# Mutating a nanobody against ribosomal protein uL22

The target is large ribosomal subunit protein uL22 from Mycoplasmopsis pulmonis.

Target sequence: MEVRALLKTVRVSSKKASLVANLFRHQSTANAISILKNTNKKSAPIFLKILNSAISNAVNNHGLDASKLYVSNVMVNEGPTLKRFQPHSQGRATRILKRTSHLSVMVSER

Starting nanobody, numbered sequentially along the chain: QVQLQESGGGLVQPGGSLRLSCAASGFTGEILSMSWVRQAPGEGREWVSSILVLGGRTYYDDSVKGRFTIARDNVKNTLYLLMDSLKSDDTAVYYCTTLYLDARTGELDFVWGQGTQVTVSS

The two are predicted to dock like this:
Amino acid sequence: MEVRALLKTVRVSSKKASLVANLFRHQSTANAISILKNTNKKSAPIFLKILNSAISNAVNNHGLDASKLYVSNVMVNEGPTLKRFQPHSQGRATRILKRTSHLSVMVSER
Amino acid sequence: QVQLQESGGGLVQPGGSLRLSCAASGFTGEILSMSWVRQAPGEGREWVSSILVLGGRTYYDDSVKGRFTIARDNVKNTLYLLMDSLKSDDTAVYYCTTLYLDARTGELDFVWGQGTQVTVSS
Repeated sequence: MEVRALLKTVRVSSKKASLVANLFRHQSTANAISILKNTNKKSAPIFLKILNSAISNAVNNHGLDASKLYVSNVMVNEGPTLKRFQPHSQGRATRILKRTSHLSVMVSER
Repeated sequence: QVQLQESGGGLVQPGGSLRLSCAASGFTGEILSMSWVRQAPGEGREWVSSILVLGGRTYYDDSVKGRFTIARDNVKNTLYLLMDSLKSDDTAVYYCTTLYLDARTGELDFVWGQGTQVTVSS
């Protein structure tokens, strides 16, 4: 049985988030928590919150064995790109793009 | 900031019995599960048994099924491991661990005790 948690439209690029996802995919939940706590990247605390939600749901709602839980998958999908105007420098407004991602963490028993 | 203290380890002959205890204190949050994990000299940690706080469901590694019993006293917040028919292969340091949600920070992590030595030797 696989238990998923999802957070849509997170203000991180899919490329940057995928690099962090690779660090903890397929790890035991104990190792994944440690990896994310020690990763100094914007998406790491976000993934940790998603992971915690998946773990809590797996244990409390589905009765899965916490000792056997591992991260069976991490998915990063492109979300909408948000358009913003930065206050001008040199007399013009500059359009900037804010990339977003949909982040999913799945946990399973080994 | 939960704190775990194991006790009940010792030296016992093969075929003997022991009862391990783990007292949990200092709760600022919620315990989701409690487990026993053992580590023999020169080996990695091996998950032995778990109990889920909600619903009380229990899990056992195949190597201890039928010989070990995990139980939790809800009133005392104490975890037990009743070990029967002990073998030399059971010699290890036994750790209590909890999956703990800290209410102050919202963080979920495994919290570990210091361990208690079990030695099975004739």

All structures and outcomes here come from computational predictions of the binding interface, not from measurements.

## 1. Y59K

The mutation Y59K, in the binder's CDR2 loop, is predicted to be very harmful. In the starting design, Y59 hydrogen-bonds to the backbone of target G63 and rests against target L64 and D65. With lysine there, the nanobody has no reliable placement on the target. A flexible, charged chain probably cannot replace a ring that offers both a flat surface and a firmly positioned hydroxyl. The starting design remains the baseline.

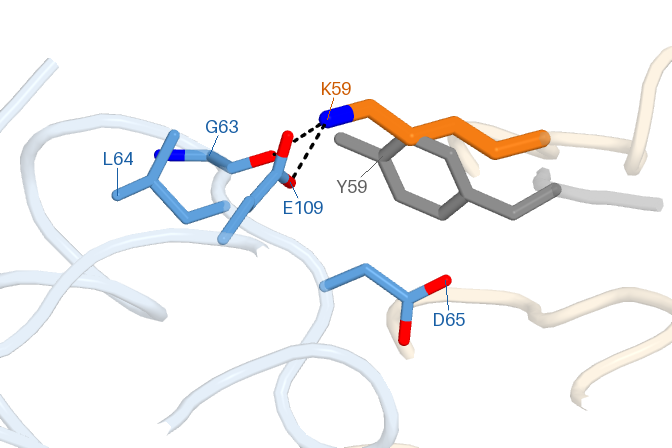
Y59K beside target G63, L64 and D65, with the old side chain in gray, the new one in orange and target residues in blue. Only one of the repeated predictions is pictured each time, with dashes for its possible hydrogen bonds; the text counts only contacts that most of the models share.

## 2. L52N

L52N, also in CDR2, comes out ahead in the prediction. Leucine lies against target V59 and G63, whereas asparagine hydrogen-bonds to the backbone of target G63 and L64. The two side chains are similar in size, so the gain likely comes from chemistry: an amide can pair with the polar backbone of this target loop, and a hydrocarbon cannot. L52N joins the baseline.

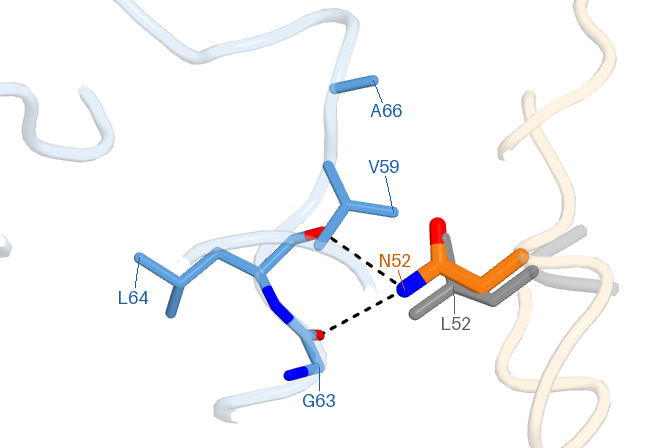
L52N with target V59, G63, L64 and A66.

## 3. S33T and L54G

Combining S33T in CDR1 with L54G in CDR2 gives a large predicted loss. In the baseline, binder S33 only grazes target V59 and A66, while binder L54 leans on target N60. The variant has no dependable binding geometry. Glycine removes a contacting side chain and may loosen the loop, and threonine's extra methyl could crowd its neighbors, but their effects cannot be separated. Neither is kept.

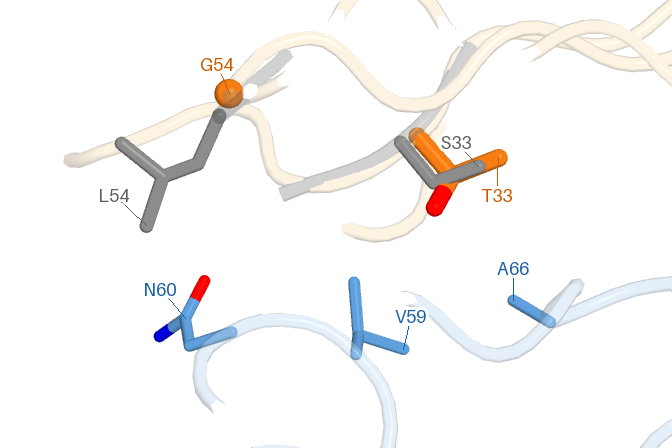
S33T and L54G near target V59, N60 and A66.

## 4. Y59K with L52N in place

On the baseline that carries L52N, Y59K underperforms badly in silico. The tyrosine it replaces still bonds to the backbone of target G63 and touches target D65, and without it the binding position is again uncertain. Lysine might look like a natural partner for that aspartate, but any attraction seems too weak to make up for the ring. Y59 stays.

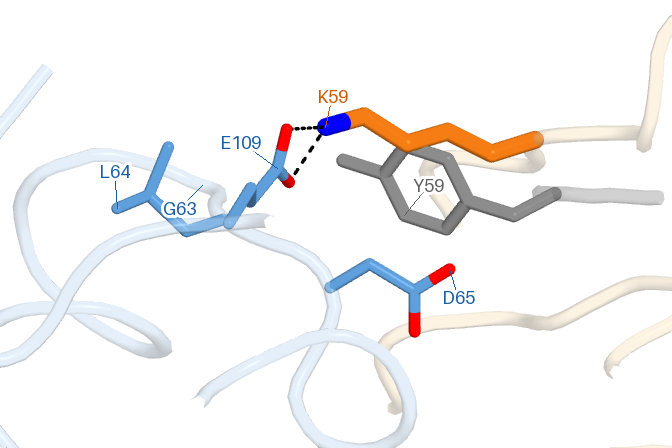
Y59K next to target G63, L64 and D65.

## 5. N52H and F110V

With N52H in CDR2 and F110V in CDR3, predicted affinity is far lower. The variant replaces both the asparagine that bonds to target G63 and L64 and the phenylalanine that covers target A30 and I33, and no convincing complex emerges. Histidine may fit the loop poorly, valine may fall short of the nonpolar patch, or both. The baseline is unchanged.

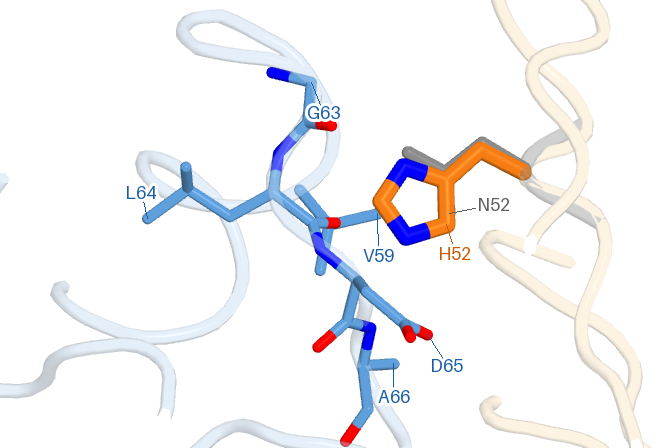
N52H laid onto the earlier design's pose, with target V59, G63, L64, D65 and A66.

## 6. N52M

The single binder mutation N52M comes out far behind in the prediction. Methionine has no amide to reproduce the hydrogen bonds to the backbone of target G63 and L64, and the nanobody's placement becomes unreliable. Since the nonpolar leucine supports a complex in the starting design, methionine's length and flexibility may add to the problem. Asparagine is retained.

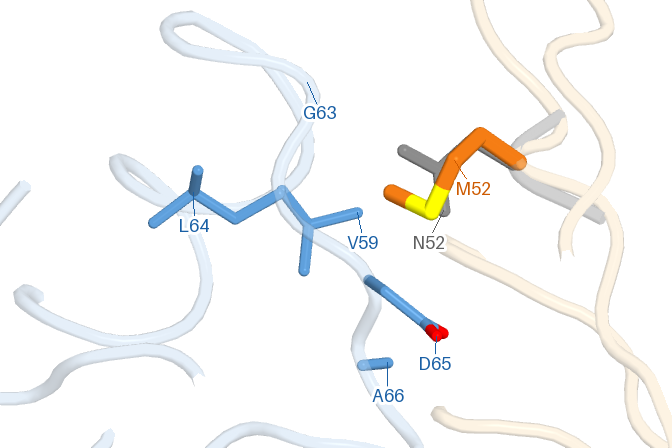
N52M overlaid on the earlier design's pose, near target V59, G63 and L64.

## 7. L32R

L32R, in CDR1, is predicted to be strongly harmful. Binder L32 sits against S56 and N60, about a turn apart on a target helix. The arginine variant yields no trustworthy arrangement from which to read new contacts. A compact nonpolar side chain plausibly fits here better than a long one whose charge is costly to bury. The baseline keeps L32.

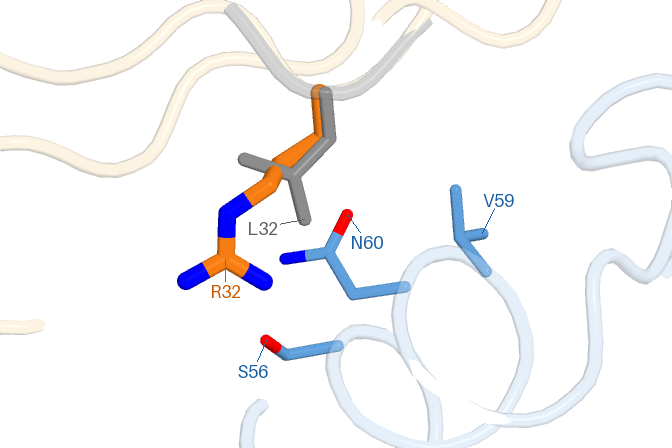
L32R placed on the earlier design's pose, beside target S56, V59 and N60.

## 8. F110L

Trimming the binder's CDR3 with F110L brings a large predicted loss. Phenylalanine contacts target A30 and I33, and with leucine the prediction does not settle on a binding mode. Both residues are hydrophobic, which suggests that this patch also needs the reach or flat face of a ring. The mutation is dropped.

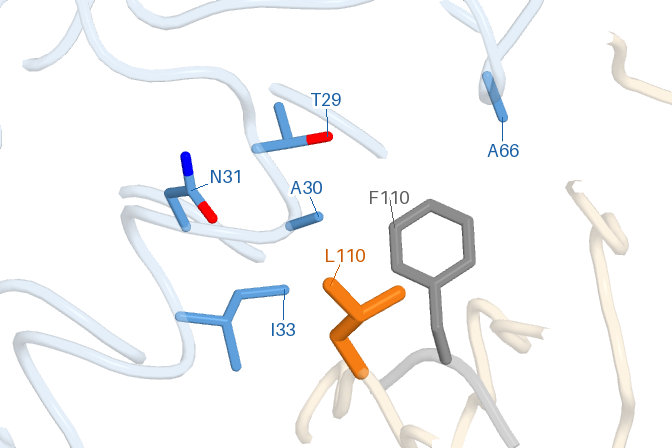
F110L among target T29, A30, I33 and A66.

## 9. F110T

Predicted affinity is much lower for F110T. Threonine is shorter than leucine and puts a hydroxyl where the ring meets the nonpolar target residues A30 and I33. The complex is again poorly defined, consistent with a need for a large hydrophobic surface at this binder position. The baseline carries on unchanged.

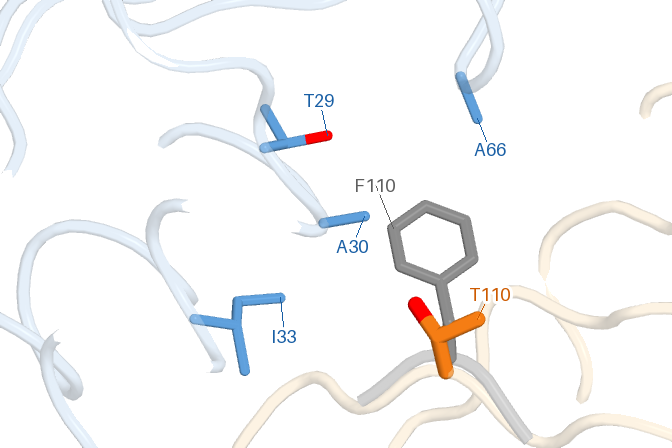
F110T laid onto the earlier design's pose, with target T29, A30, I33 and A66.

## 10. N52R and D109E

The binder pair N52R and D109E falls well behind in the prediction. In the baseline, the CDR2 asparagine bonds to the backbone of target G63 and L64, and D109 in CDR3 forms a salt bridge with target K37. The variant cannot be placed with confidence. Glutamate preserves the charge, so arginine is the more drastic change, but this pair cannot show whether D109E alone is tolerated. Both are discarded.

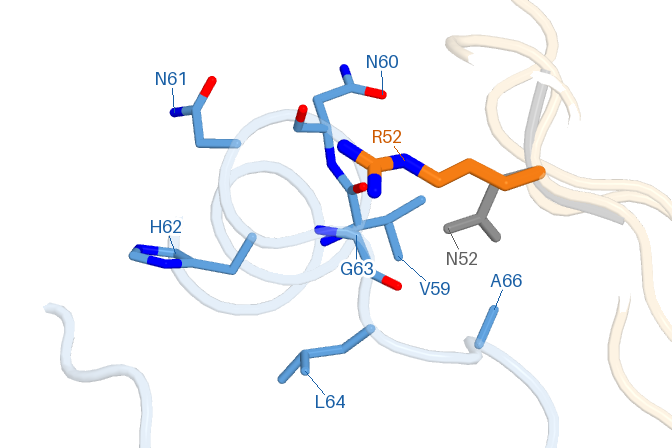
N52R superimposed on the earlier design's pose, along target V59 through L64.

## 11. N52V

N52V in the binder underperforms by a wide margin in silico. Valine's side chain cannot hydrogen-bond to the backbone of target G63 and L64, and no clear binding arrangement remains. Being small is apparently not enough here, and branching close to the main chain may make valine an awkward fit. Asparagine stays.

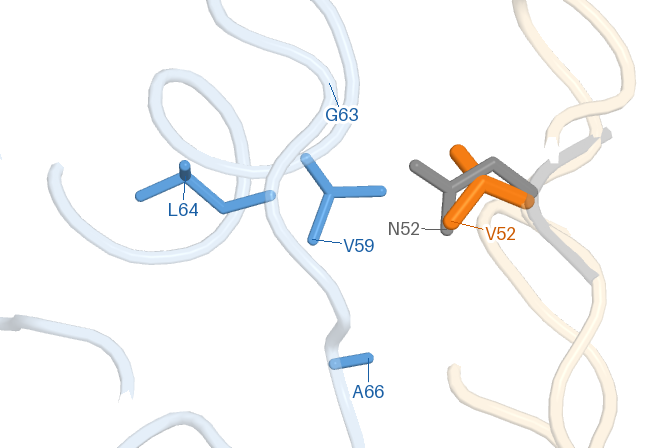
N52V set on the earlier design's pose, near target V59, G63, L64 and A66.

## 12. L54K and F110W

Together, L54K in CDR2 and F110W in CDR3 are predicted to be helpful. Lysine keeps leucine's contact with target N60. Tryptophan stays on target A30 and meets A66 in place of I33. Elsewhere, binder E30 in CDR1 gains a hydrogen bond to target N60.

A benefit from the larger ring would fit the losses seen with smaller residues at position 110. However, the lysine or the new E30 bond could matter as much, so neither mutation gets sole credit. Both enter the baseline.

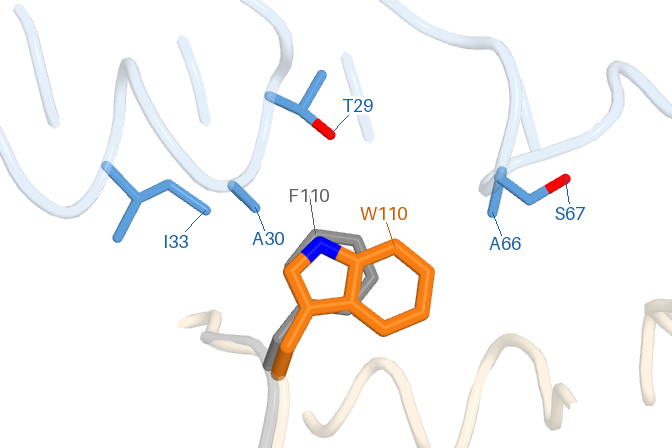
F110W with target T29, A30, I33, A66 and S67.

## 13. L108Y

L108Y, in CDR3, produces a large predicted loss. Leucine nestles against N52 and I55 on a target helix. Tyrosine keeps target N52 but leaves I55 for S56, which it touches and hydrogen-bonds to. Other contacts appear too: binder L32 meets target V59, binder S50 bonds to target D65, and binder E107 touches target L48.

These additions do not rescue the variant. The lost hydrophobic fit against target I55 may outweigh them, though the contacts alone do not explain so large a drop. L108 is kept.

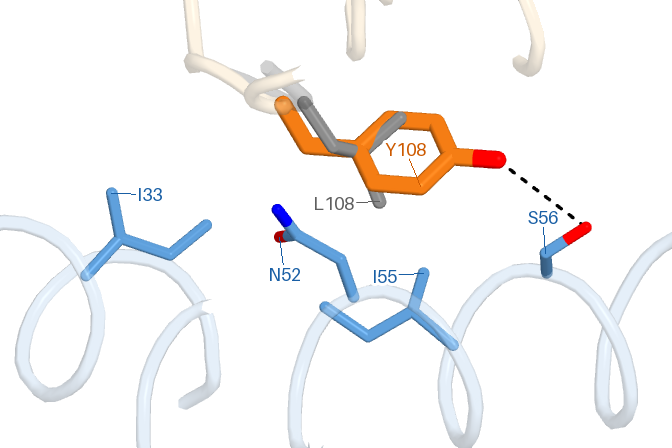
L108Y beside target I33, N52, I55 and S56.

## 14. L101R

Predicted affinity is higher with L101R in CDR3. Leucine makes no consistent contact with the target, while arginine reaches target S56 and hydrogen-bonds to it. Binder L32 also picks up target V59, and binder S50 loses a hydrogen bond to target S67. The likely advantage is that a long polar side chain engages the serine from a previously idle position, leaving binder L108 in place. L101R is carried forward.

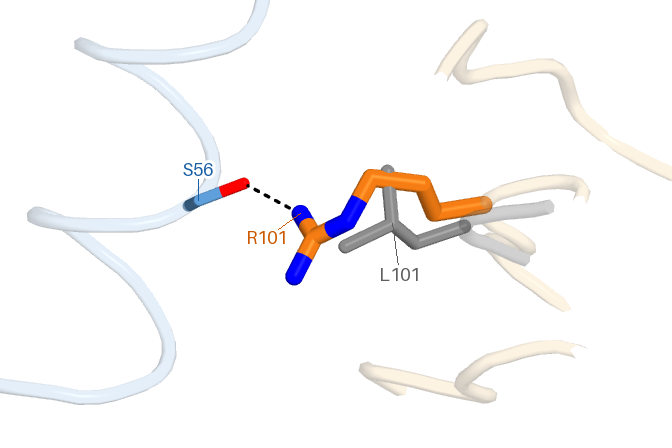
L101R and target S56.

## 15. L32S and W110M

L32S in CDR1 plus W110M in CDR3 is predicted to be very harmful. In this baseline, binder L32 lies against target S56 and V59, and binder W110 against target A30 and A66. With both replaced, the nanobody finds no well-defined position. Serine offers little nonpolar surface and methionine lacks a broad ring, so either could be responsible. Neither is adopted.

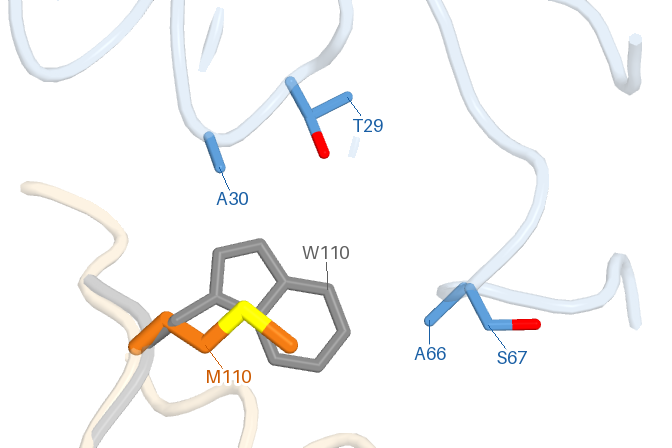
W110M laid onto the earlier design's pose, with target T29, A30, A66 and S67.

## 16. N52R

On its own, the binder mutation N52R comes out far behind in the prediction. The baseline asparagine hydrogen-bonds to the backbone of target L64. Arginine instead bonds to the backbone of target V59 and N60 while lying along V59 and G63. Binder L32 gains contact with target N60, and binder S50 and W110 gain hydrogen bonds to target S67 and T29, respectively.

The new contacts give no obvious reason for the loss. Fitting a bulky, charged group into a site suited to a small amide may cost more than they return. The baseline stands.

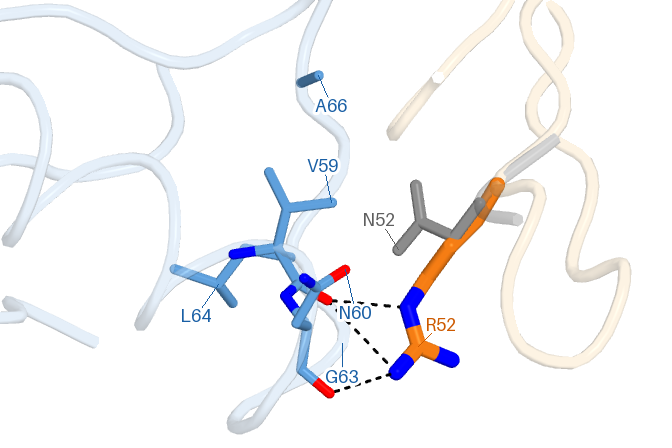
N52R among target V59, N60, G63, L64 and A66.

## 17. L108F

L108F strongly underperforms in silico. Like tyrosine, phenylalanine contacts target N52 and S56 and gives up leucine's contact with target I55. Its backbone gains a hydrogen bond to target K37, but binder R101 loses its bond to target S56. Since both aromatic residues fare poorly, tyrosine's hydroxyl is unlikely to be the main problem, and a ring seems to be a poor shape for this spot. Leucine remains.

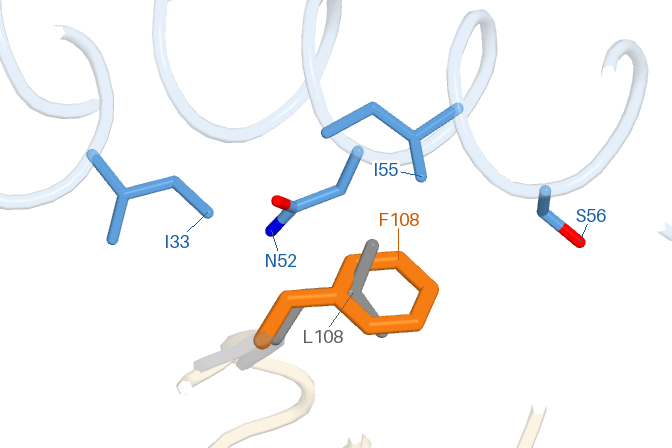
L108F near target I33, N52, I55 and S56.

## 18. L108N

L108N leads to a large predicted loss. The new asparagine touches target N52, forms hydrogen bonds with it that involve each residue's backbone, and also bonds to target S56. Binder W110 gains contact with target S67. However, the contact with target I55 disappears, as does the bond from binder R101 to target S56. All three replacements for L108 lose target I55, which suggests that added polar contacts cannot substitute for that hydrophobic fit. The mutation is not kept.

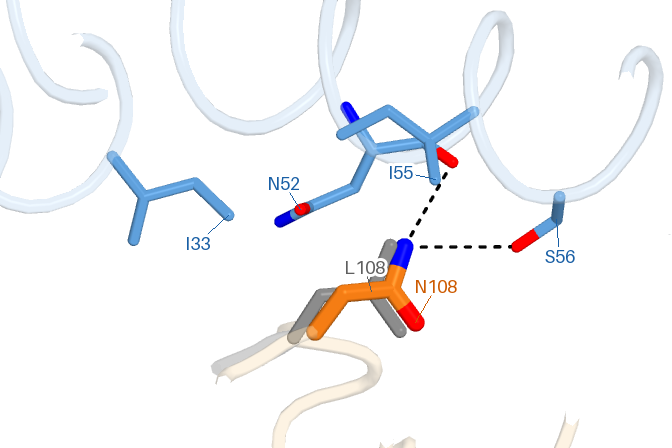
L108N with target I33, N52, I55 and S56.

## The final design

The best design is variant 14, which carries L52N, L54K, L101R and F110W. It comes out far ahead of the starting nanobody in the prediction, and its interface is modelled with confidence.

Final sequence: QVQLQESGGGLVQPGGSLRLSCAASGFTGEILSMSWVRQAPGEGREWVSSINVKGGRTYYDDSVKGRFTIARDNVKNTLYLLMDSLKSDDTAVYYCTTLYRDARTGELDWVWGQGTQVTVSS

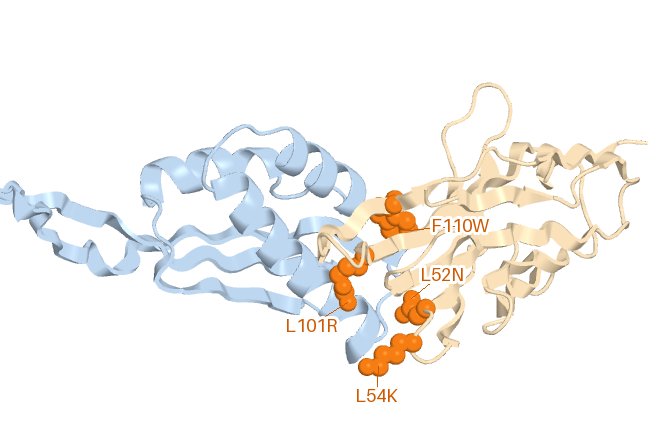
The whole final complex, with the target in pale blue, the binder in pale orange and the side chains that differ from the start as orange spheres.

## What this target wants from a binder

At the target loop from G63 to D65, the predictions favor neutral side chains that hydrogen-bond to the backbone. Binder Y59 bonds to target G63 while resting on D65, and binder N52 bonds to target L64. Avoid lysine at position 59, and methionine, valine or arginine at position 52.

Along the target helix from N52 to N60, they favor leucine at binder positions 32 and 108, with polar contacts supplied from nearby: binder R101 to target S56, and binder E30 to target N60. Arginine at 32 fares poorly, as do aromatic rings or asparagine at 108, even when they add hydrogen bonds.

Near target A30, the predictions favor a large aromatic residue at binder position 110 over smaller side chains. The best design uses tryptophan, although its predicted gain is shared with lysine at position 54. That design also keeps the salt bridges from binder E107 and D109 to target K37, and the contact between framework W47 and target S67. These are reasonable to preserve, though no variant isolates their contribution.